The target was a SAM-dependent methyltransferase from Aeromicrobium: MTAPDYFEQLYADSADPWQLAERHYEQRKYDLTLAALPRLRYARAFEPGCSIGVLTRQLATRCDELVATDPVESPLARARATVGADHVTFARGRVPDDWPDGPFDLIVLSELLYYLSAAERLEVRAAAVESLAPDGHLVLVHWRHPFEVATCTGDVAHAEMRVGDDLVAVVEHVETDFRLEVLAHA

The starting design was a 64-residue minibinder: NKKVKNPDNLDNLTPEQMGAYLGEKLKKILKRRGKTDPDDIEEFKRAFIKYFGETLYEAYLASQ

Here is the predicted structure of the unmutated complex.
Amino acid sequence: MTAPDYFEQLYADSADPWQLAERHYEQRKYDLTLAALPRLRYARAFEPGCSIGVLTRQLATRCDELVATDPVESPLARARATVGADHVTFARGRVPDDWPDGPFDLIVLSELLYYLSAAERLEVRAAAVESLAPDGHLVLVHWRHPFEVATCTGDVAHAEMRVGDDLVAVVEHVETDFRLEVLAHA
Amino acid sequence: NKKVKNPDNLDNLTPEQMGAYLGEKLKKILKRRGKTDPDDIEEFKRAFIKYFGETLYEAYLASQ
């Protein structure tokens, strides 16, 4: 093995294939989430748990106003810098307690519900349905497998949001690792 | 008019504590919306049952 081969092997090993696959998975999931939106534009959208704003930046291209919240300030500071859009309002808040005033014609619950208690998930459902405009869409996208800090699976969280007759699925996309649904008033 | 005693530990609520917690939260949700009067007993009951079911509504009543 020559010295150039050794350095090429080192840099190839530093490009961790699992990190590349994870980035592809996440980007593909976000692309599918945007593609699942039935309308080209939304007037006022809400995204709780926006973190560093990766999905937020994509959602911002599809709405006139976007409210994005997160309970932790440091990822919000990054989101404000990265997204850089005047029509996006970033605010510190923890759902369900800090649910903003509606109406919203788009609500996006992405990788969020399984961090909430059962009581909080019920409260989120009520807040979402009450603040969703009559022609609005509620988007659910969650990892499906159990993990240590999760209070439920993504499948359970989506099923809970669909309990009763007040919402209907207008898009349903199910893969091995995540579930994506778009719900509307029945 | 009972209040939730331990809101930071929502995983361990009794049914009556859960009913009381959800009842207080639903009143805030309905007041913010403005379309349903949370002080009207029948409107509140219908909304509560819609979102949380009859079993939790009975627990809410027991908590009052």
């Amino acid at each position: 093995m020559t010295a150039p081969d050794y350095f090429e092997q080192l840099y190839a090993d530093s490009a961790d294939p699992w990190q590349l696959a994870e980035r592809h998975y996440e980007q593909r999931k976000y692309d599918l989430t945007l593609a699942a939106l039935p309308r080209l534009r939304y007037a006022r959208a809400f995204e709780p748990g926006c973190s560093i704003g990766v999905l937020t930046r994509q959602l911002a291209t599809r709405c006139d106003e976007l409210v994005a919240t997160d309970p932790v300030e440091s990822p919000l500071a990054r989101a404000r810098a990265t997204v850089g859009a005047d029509h996006v309002t970033f605010a510190r808040g923890r759902v369900p307690d800090d649910w903003p005033d509606g109406p919203f014609d788009l609500i996006v619950l992405s990788e969020l519900l399984y961090y909430l208690s059962a009581a909080e998930r019920l409260e989120v459902r009520a807040a979402a349905v009450e603040s969703l405009a009559p022609d609005g869409h509620l988007v659910l996208v969650h990892w499906r497998h159990p993990f240590e800090v999760a209070t439920c699976t993504g499948d359970v969280a989506h099923a809970e949001m669909r309990v009763g007759d007040d919402l209907v699925a207008v898009v349903e996309h199910v893969e091995t690792d995540f579930r994506l649904e778009v719900l509307a008033h029945a | 008019n009972k209040k939730v005693k331990n809101p930071d530990n929502l995983d361990n609520l009794t049914p009556e504590q859960m009913g009381a917690y959800l009842g207080e939260k639903l009143k805030k949700i309905l007041k913010r919306r403005g379309k349903t009067d949370p002080d009207d007993i029948e409107e509140f009951k219908r909304a509560f049952i819609k979102y949380f079911g009859e079993t939790l509504y009975e627990a809410y009543l027991a908590s009052q």

The site centred on a target helix running from Ala119 to Glu130, flanked by loops bearing Asp97, Asp101 and Asp166. The binder met it mainly through its first two helices. All structures and binding outcomes here were computed, and none was measured experimentally. Each variant was made from, and compared with, the best design so far, called the incumbent.

## Variant 1: Leu30Arg

Mutating leucine 30 to arginine made predicted binding much weaker. In the binder's first helix, Leu30 had rested against target Glu130. Although arginine might have paired with that acid, the variant had no reliable docking position, and leucine stayed.

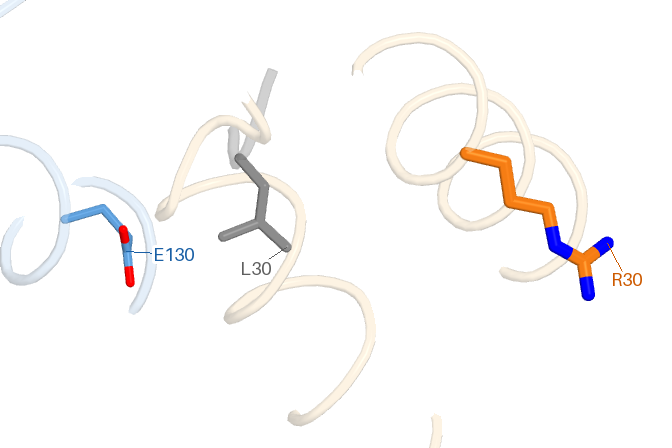
Leu30Arg overlaid on the earlier pose near target Glu130, with the old side chain gray, the new one orange and target residues blue. In every panel, a dashed line is a polar contact in that particular model; the text counts only contacts that most of the models share.

## Variant 2: Phe52Val

Changing phenylalanine 52 to valine was predicted to be very harmful. From the second helix, the ring had covered target Leu122 and Ala126. The mutant could not be placed with confidence, perhaps because valine was too short to reach this nonpolar patch.

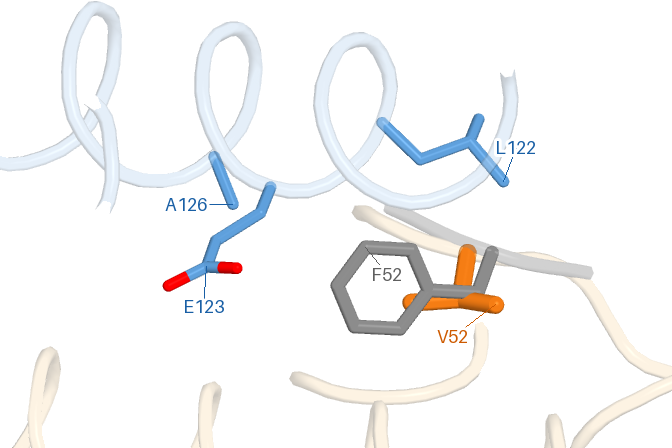
Phe52Val overlaid on the earlier pose, with target Leu122, Glu123 and Ala126.

## Variant 3: Met18Val

The methionine 18 to valine variant scored far below the incumbent. Met18, in the first helix, had lain against target Ala119, and without it the binding mode became uncertain. Valine's shorter reach and poorer fit to helices may both have mattered.

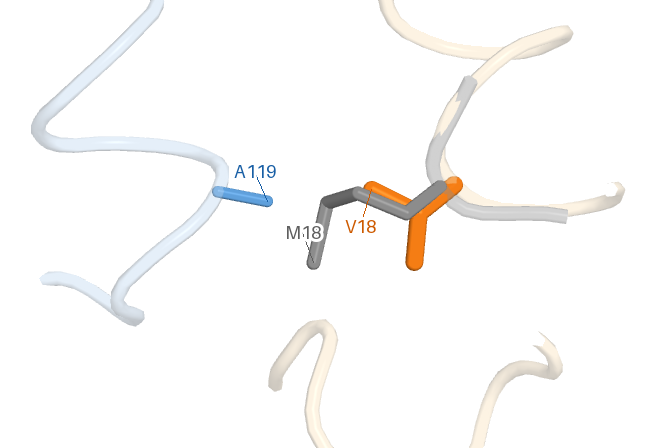
Met18Val superimposed on the earlier pose beside target Ala119.

## Variant 4: Arg32Ala

Predicted binding fell sharply on mutating arginine 32 to alanine. This first-helix arginine had packed against target Asp101 and formed a salt bridge with it. Alanine offered neither length nor charge, a plausible reason why no dependable complex emerged.

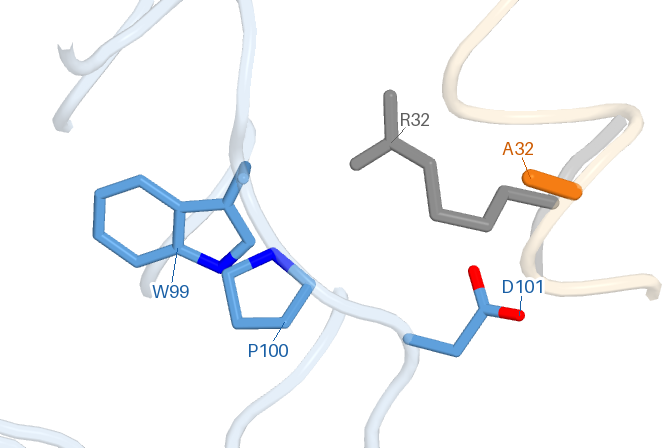
Arg32Ala on the earlier pose, with target Trp99, Pro100 and Asp101.

## Variant 5: Ile29Leu

Mutating isoleucine 29 to leucine was predicted to be strongly harmful. Ile29 had reached from the first helix to target Ala126, Ala127 and Glu130. Leucine, equal in size but differently branched, left the docking unresolved, suggesting that the fit depended on shape.

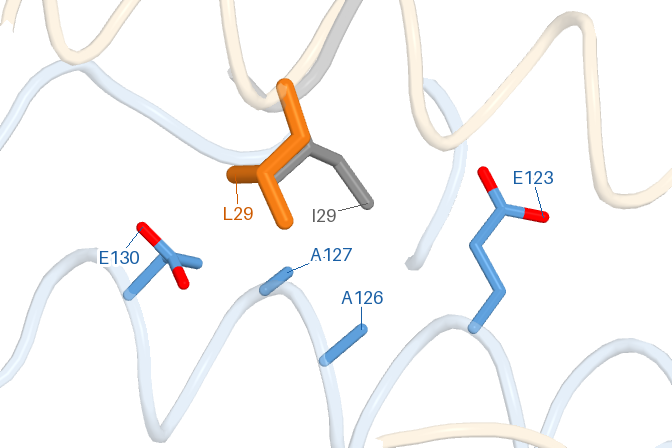
Ile29Leu on the earlier pose, with target Glu123, Ala126, Ala127 and Glu130.

## Variant 6: Lys50Ile

Changing lysine 50 to isoleucine put the design far below the incumbent. The second-helix lysine had leaned on target Asp166, whereas the mutant found no convincing placement. A flexible, positive side chain probably suited that acidic loop better than a branched hydrocarbon.

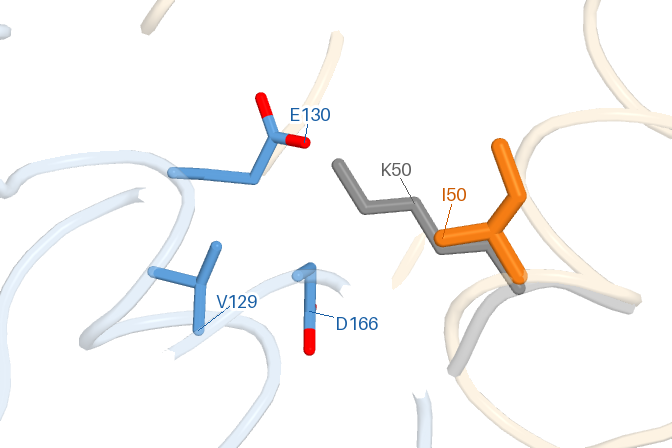
Lys50Ile on the earlier pose, with target Val129, Glu130 and Asp166.

## Variant 7: Phe52Asp

The mutation of phenylalanine 52 to aspartate gave much weaker predicted binding. It removed the ring from target Leu122 and Ala126, and the modelled complex became unreliable. Burying a charge is costly, and the target's nearby acids may also have repelled it.

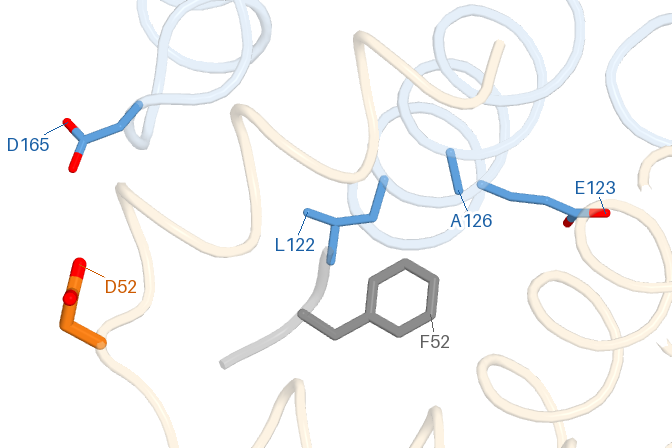
Phe52Asp on the earlier pose, with target Leu122, Glu123, Ala126 and Asp165.

## Variant 8: Ile29Trp

The isoleucine 29 to tryptophan variant ranked far below the incumbent. No trustworthy arrangement replaced the packing against target Ala126, Ala127 and Glu130. Alanines let a neighbouring helix approach closely, which probably left little room for an indole ring.

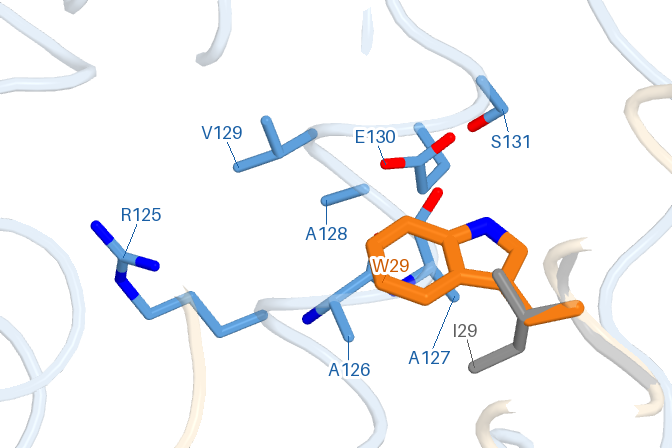
Ile29Trp on the earlier pose, along target residues Arg125 to Ser131.

## Variant 9: Leu56Glu

Changing leucine 56 to glutamate was predicted to do considerable harm. Leu56, in the third helix, had only grazed target Leu122, yet the variant lacked a well-defined pose. The charge may have disturbed the binder's own packing. The starting design remained the incumbent.

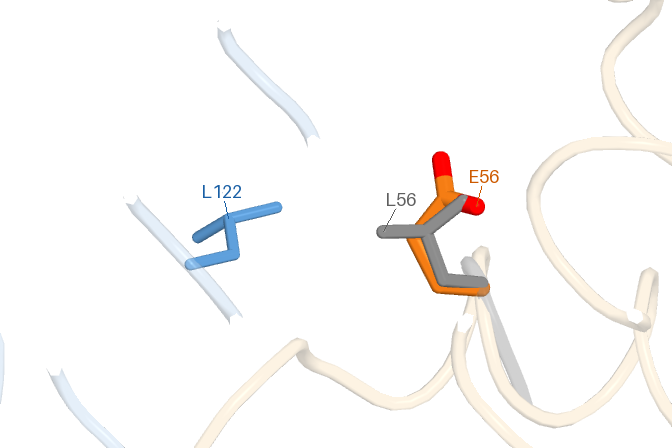
Leu56Glu superimposed on the earlier pose near target Leu122.

## Variant 10: Asn6Ile

Mutating asparagine 6 to isoleucine made predicted binding much stronger. Neither residue at this loop position touched the target consistently, so direct contacts did not explain the gain. Isoleucine might have steadied the loop against the rest of the binder. This variant became the incumbent.

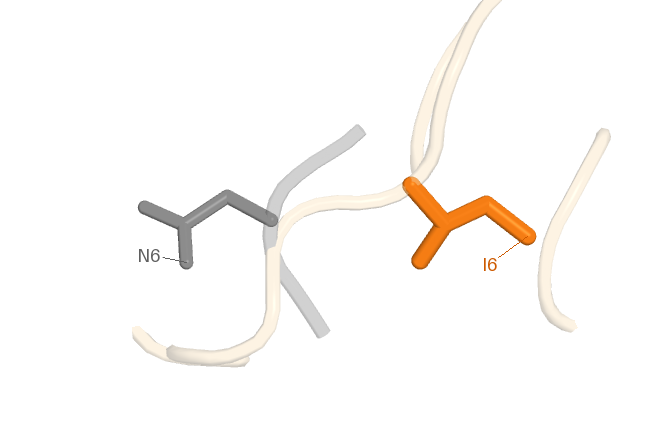
Asn6Ile, with the old binder overlaid on the new pose and no target residue near enough to draw.

## Variant 11: Arg33Ala

The arginine 33 to alanine variant scored far above the new incumbent. Arg33, in the first helix, had packed against target Glu130 and formed a salt bridge with it, whereas alanine hardly reached it. Meanwhile, binder Leu30 regained the packing on Glu130 seen in the starting design, and binder Lys35 formed a hydrogen bond to that glutamate's backbone. Binder Arg32 lost a hydrogen bond to the backbone of target Trp99.

Removing the long side chain may have let its neighbours settle closer, outweighing the lost salt bridge. Ala33 was carried forward with Ile6.

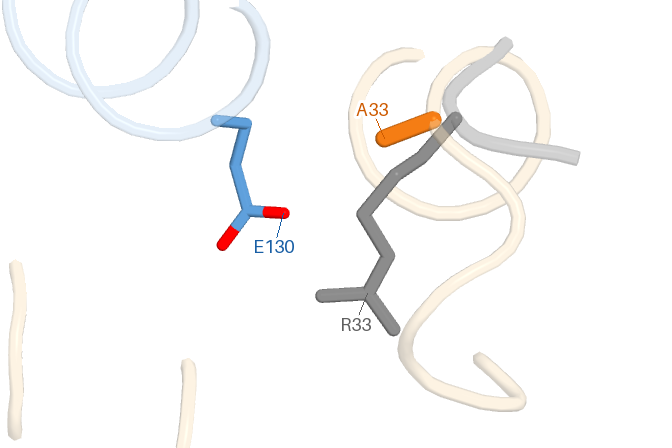
Arg33Ala beside target Glu130.

## Variant 12: Arg32Lys

Changing arginine 32 to lysine was predicted to be very harmful. Lysine kept the positive charge and the packing against target Asp101, and added a hydrogen bond to the backbone of target Trp99. These contacts did not account for the decline, though arginine's broad, flat guanidinium group may have fitted the loop better.

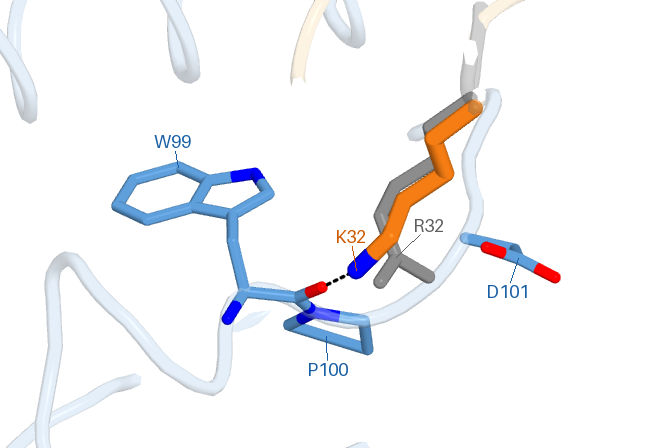
Arg32Lys with target Trp99, Pro100 and Asp101.

## Variant 13: Arg32Tyr

Predicted binding was much weaker after mutating arginine 32 to tyrosine. Where arginine had pressed against target Asp101, tyrosine only brushed it, and the binder shifted on the target. A rigid, neutral ring seemed a poor partner for this acidic loop, and Arg32 was retained.

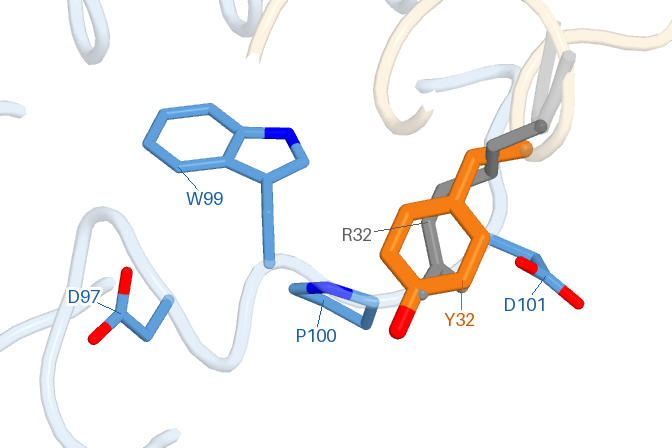
Arg32Tyr with target Asp97, Trp99, Pro100 and Asp101.

## Variant 14: Leu56Ile

Mutating leucine 56 to isoleucine was predicted to be harmless, scoring about level with the incumbent. Both side chains made only glancing contact with target Leu122. Taken with the glutamate result, this suggested that nonpolar character mattered more here than exact shape. The incumbent kept leucine.

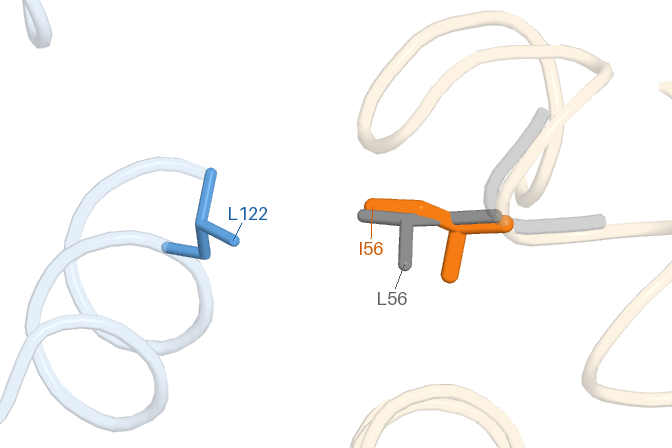
Leu56Ile near target Leu122.

## Variant 15: Met18Tyr

The methionine 18 to tyrosine variant fell far below the incumbent. Tyrosine still lay against target Ala119, and binder Arg32 recovered its hydrogen bond to the backbone of target Trp99, so the contacts left the loss unexplained. Methionine's slender, flexible chain may have allowed a fit that neither tyrosine nor valine could copy.

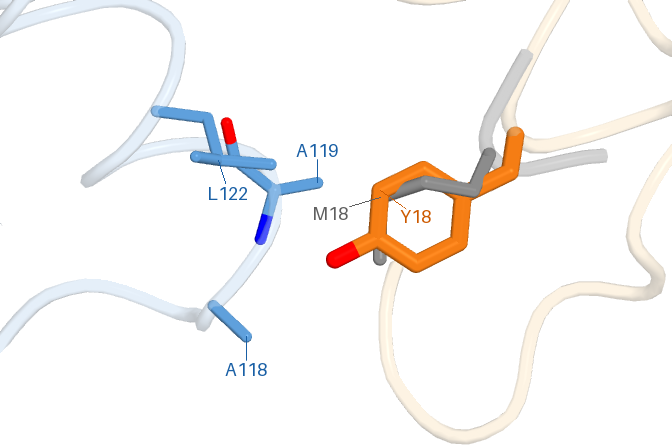
Met18Tyr with target Ala118, Ala119 and Leu122.

## Variant 16: Leu13Ile

Changing leucine 13 to isoleucine greatly weakened predicted binding. This loop leucine had scarcely met target Ala119, too slight a contact to explain why the docking became uncertain. Branching nearer the backbone may have altered the loop leading into the first helix.

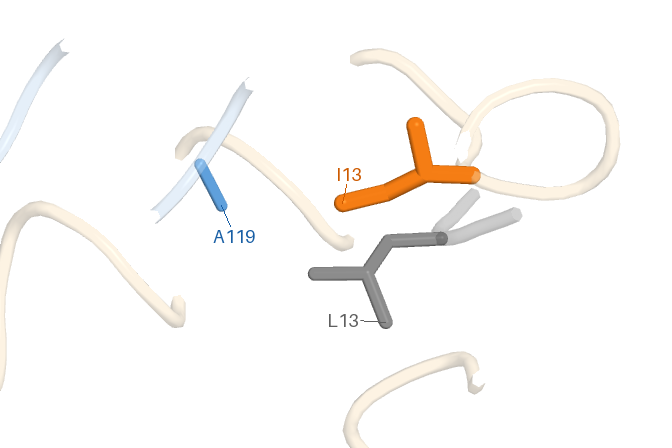
Leu13Ile near target Ala119.

## Variant 17: Lys50Trp

The mutation of lysine 50 to tryptophan was predicted to be highly harmful. Lysine had rested on target Asp166, and the mutant had no credible bound position. As with isoleucine, an uncharged, hydrophobic side chain appeared ill suited to this acidic edge of the site.

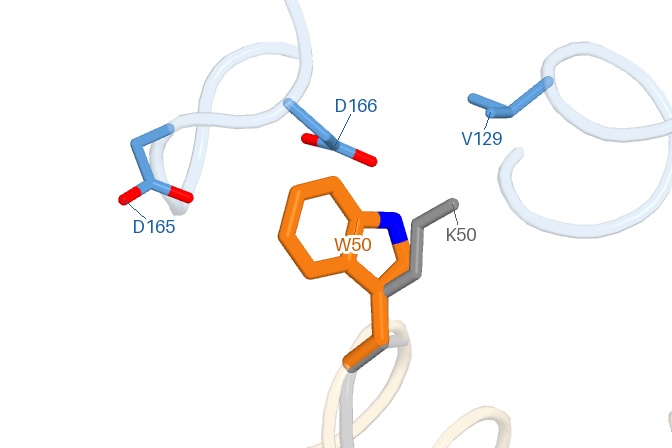
Lys50Trp on the earlier pose, with target Val129, Asp165 and Asp166.

## Variant 18: Phe52Val

Mutating phenylalanine 52 to valine, now alongside Ile6 and Ala33, again scored far below the incumbent. Without the ring over target Leu122 and Ala126, the binder could not be reliably positioned. The gains elsewhere apparently did not make this packing dispensable.

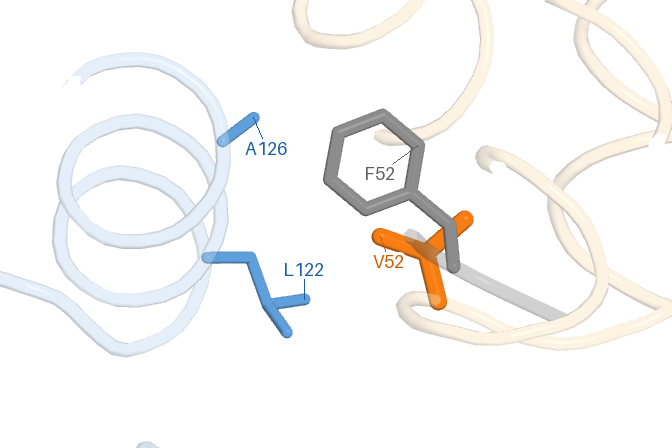
Phe52Val on the earlier pose, with target Leu122 and Ala126.

## What the predictions favored

The best design combined asparagine 6 to isoleucine with arginine 33 to alanine: NKKVKIPDNLDNLTPEQMGAYLGEKLKKILKRAGKTDPDDIEEFKRAFIKYFGETLYEAYLASQ

It scored far above the starting design, and its interface was predicted with confidence.

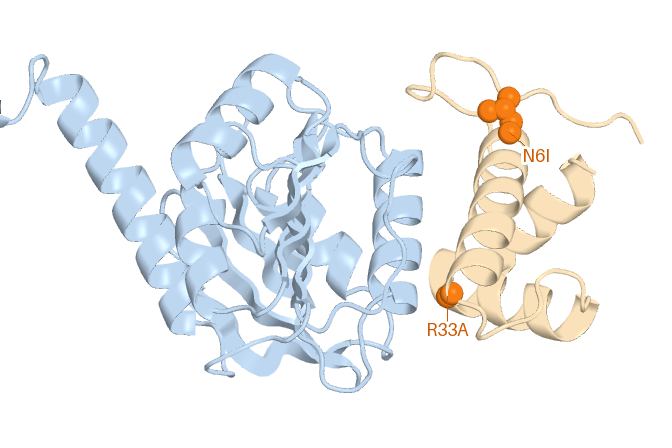
The final complex, with the target pale blue, the binder pale orange and the side chains changed from the start as orange spheres.

The predictions favored closely fitted nonpolar side chains along the target helix: binder Met18 on target Ala119, binder Ile29 over target Ala126 and Ala127, and the ring of binder Phe52 across target Leu122 and Ala126. At the acidic flanks they favored long, positive side chains, with binder Arg32 at target Asp101 and binder Lys50 at target Asp166. Around target Glu130, the preferred binder combination was Leu30, a small Ala33 and a hydrogen bond from Lys35 to the target backbone.

Other interface positions were never varied, so their preferences remained untested. Binder Leu10 and Leu22 packed against target Glu120 and Leu122, respectively, and binder Lys25 formed a salt bridge with target Asp97. Binder Tyr21 and Tyr51 lay along the helix and hydrogen-bonded to target Glu123 and Glu130, respectively.

Binder residues with little or no target contact also mattered: the predictions favored isoleucine at 6, leucine at 13, and leucine or isoleucine at 56. They disfavored putting charge in place of the nonpolar residues at 30, 52 and 56, shrinking Phe52, reshaping Met18 or Ile29, and making Lys50 hydrophobic. Even a conservative exchange, such as lysine for Arg32, could carry a large predicted cost.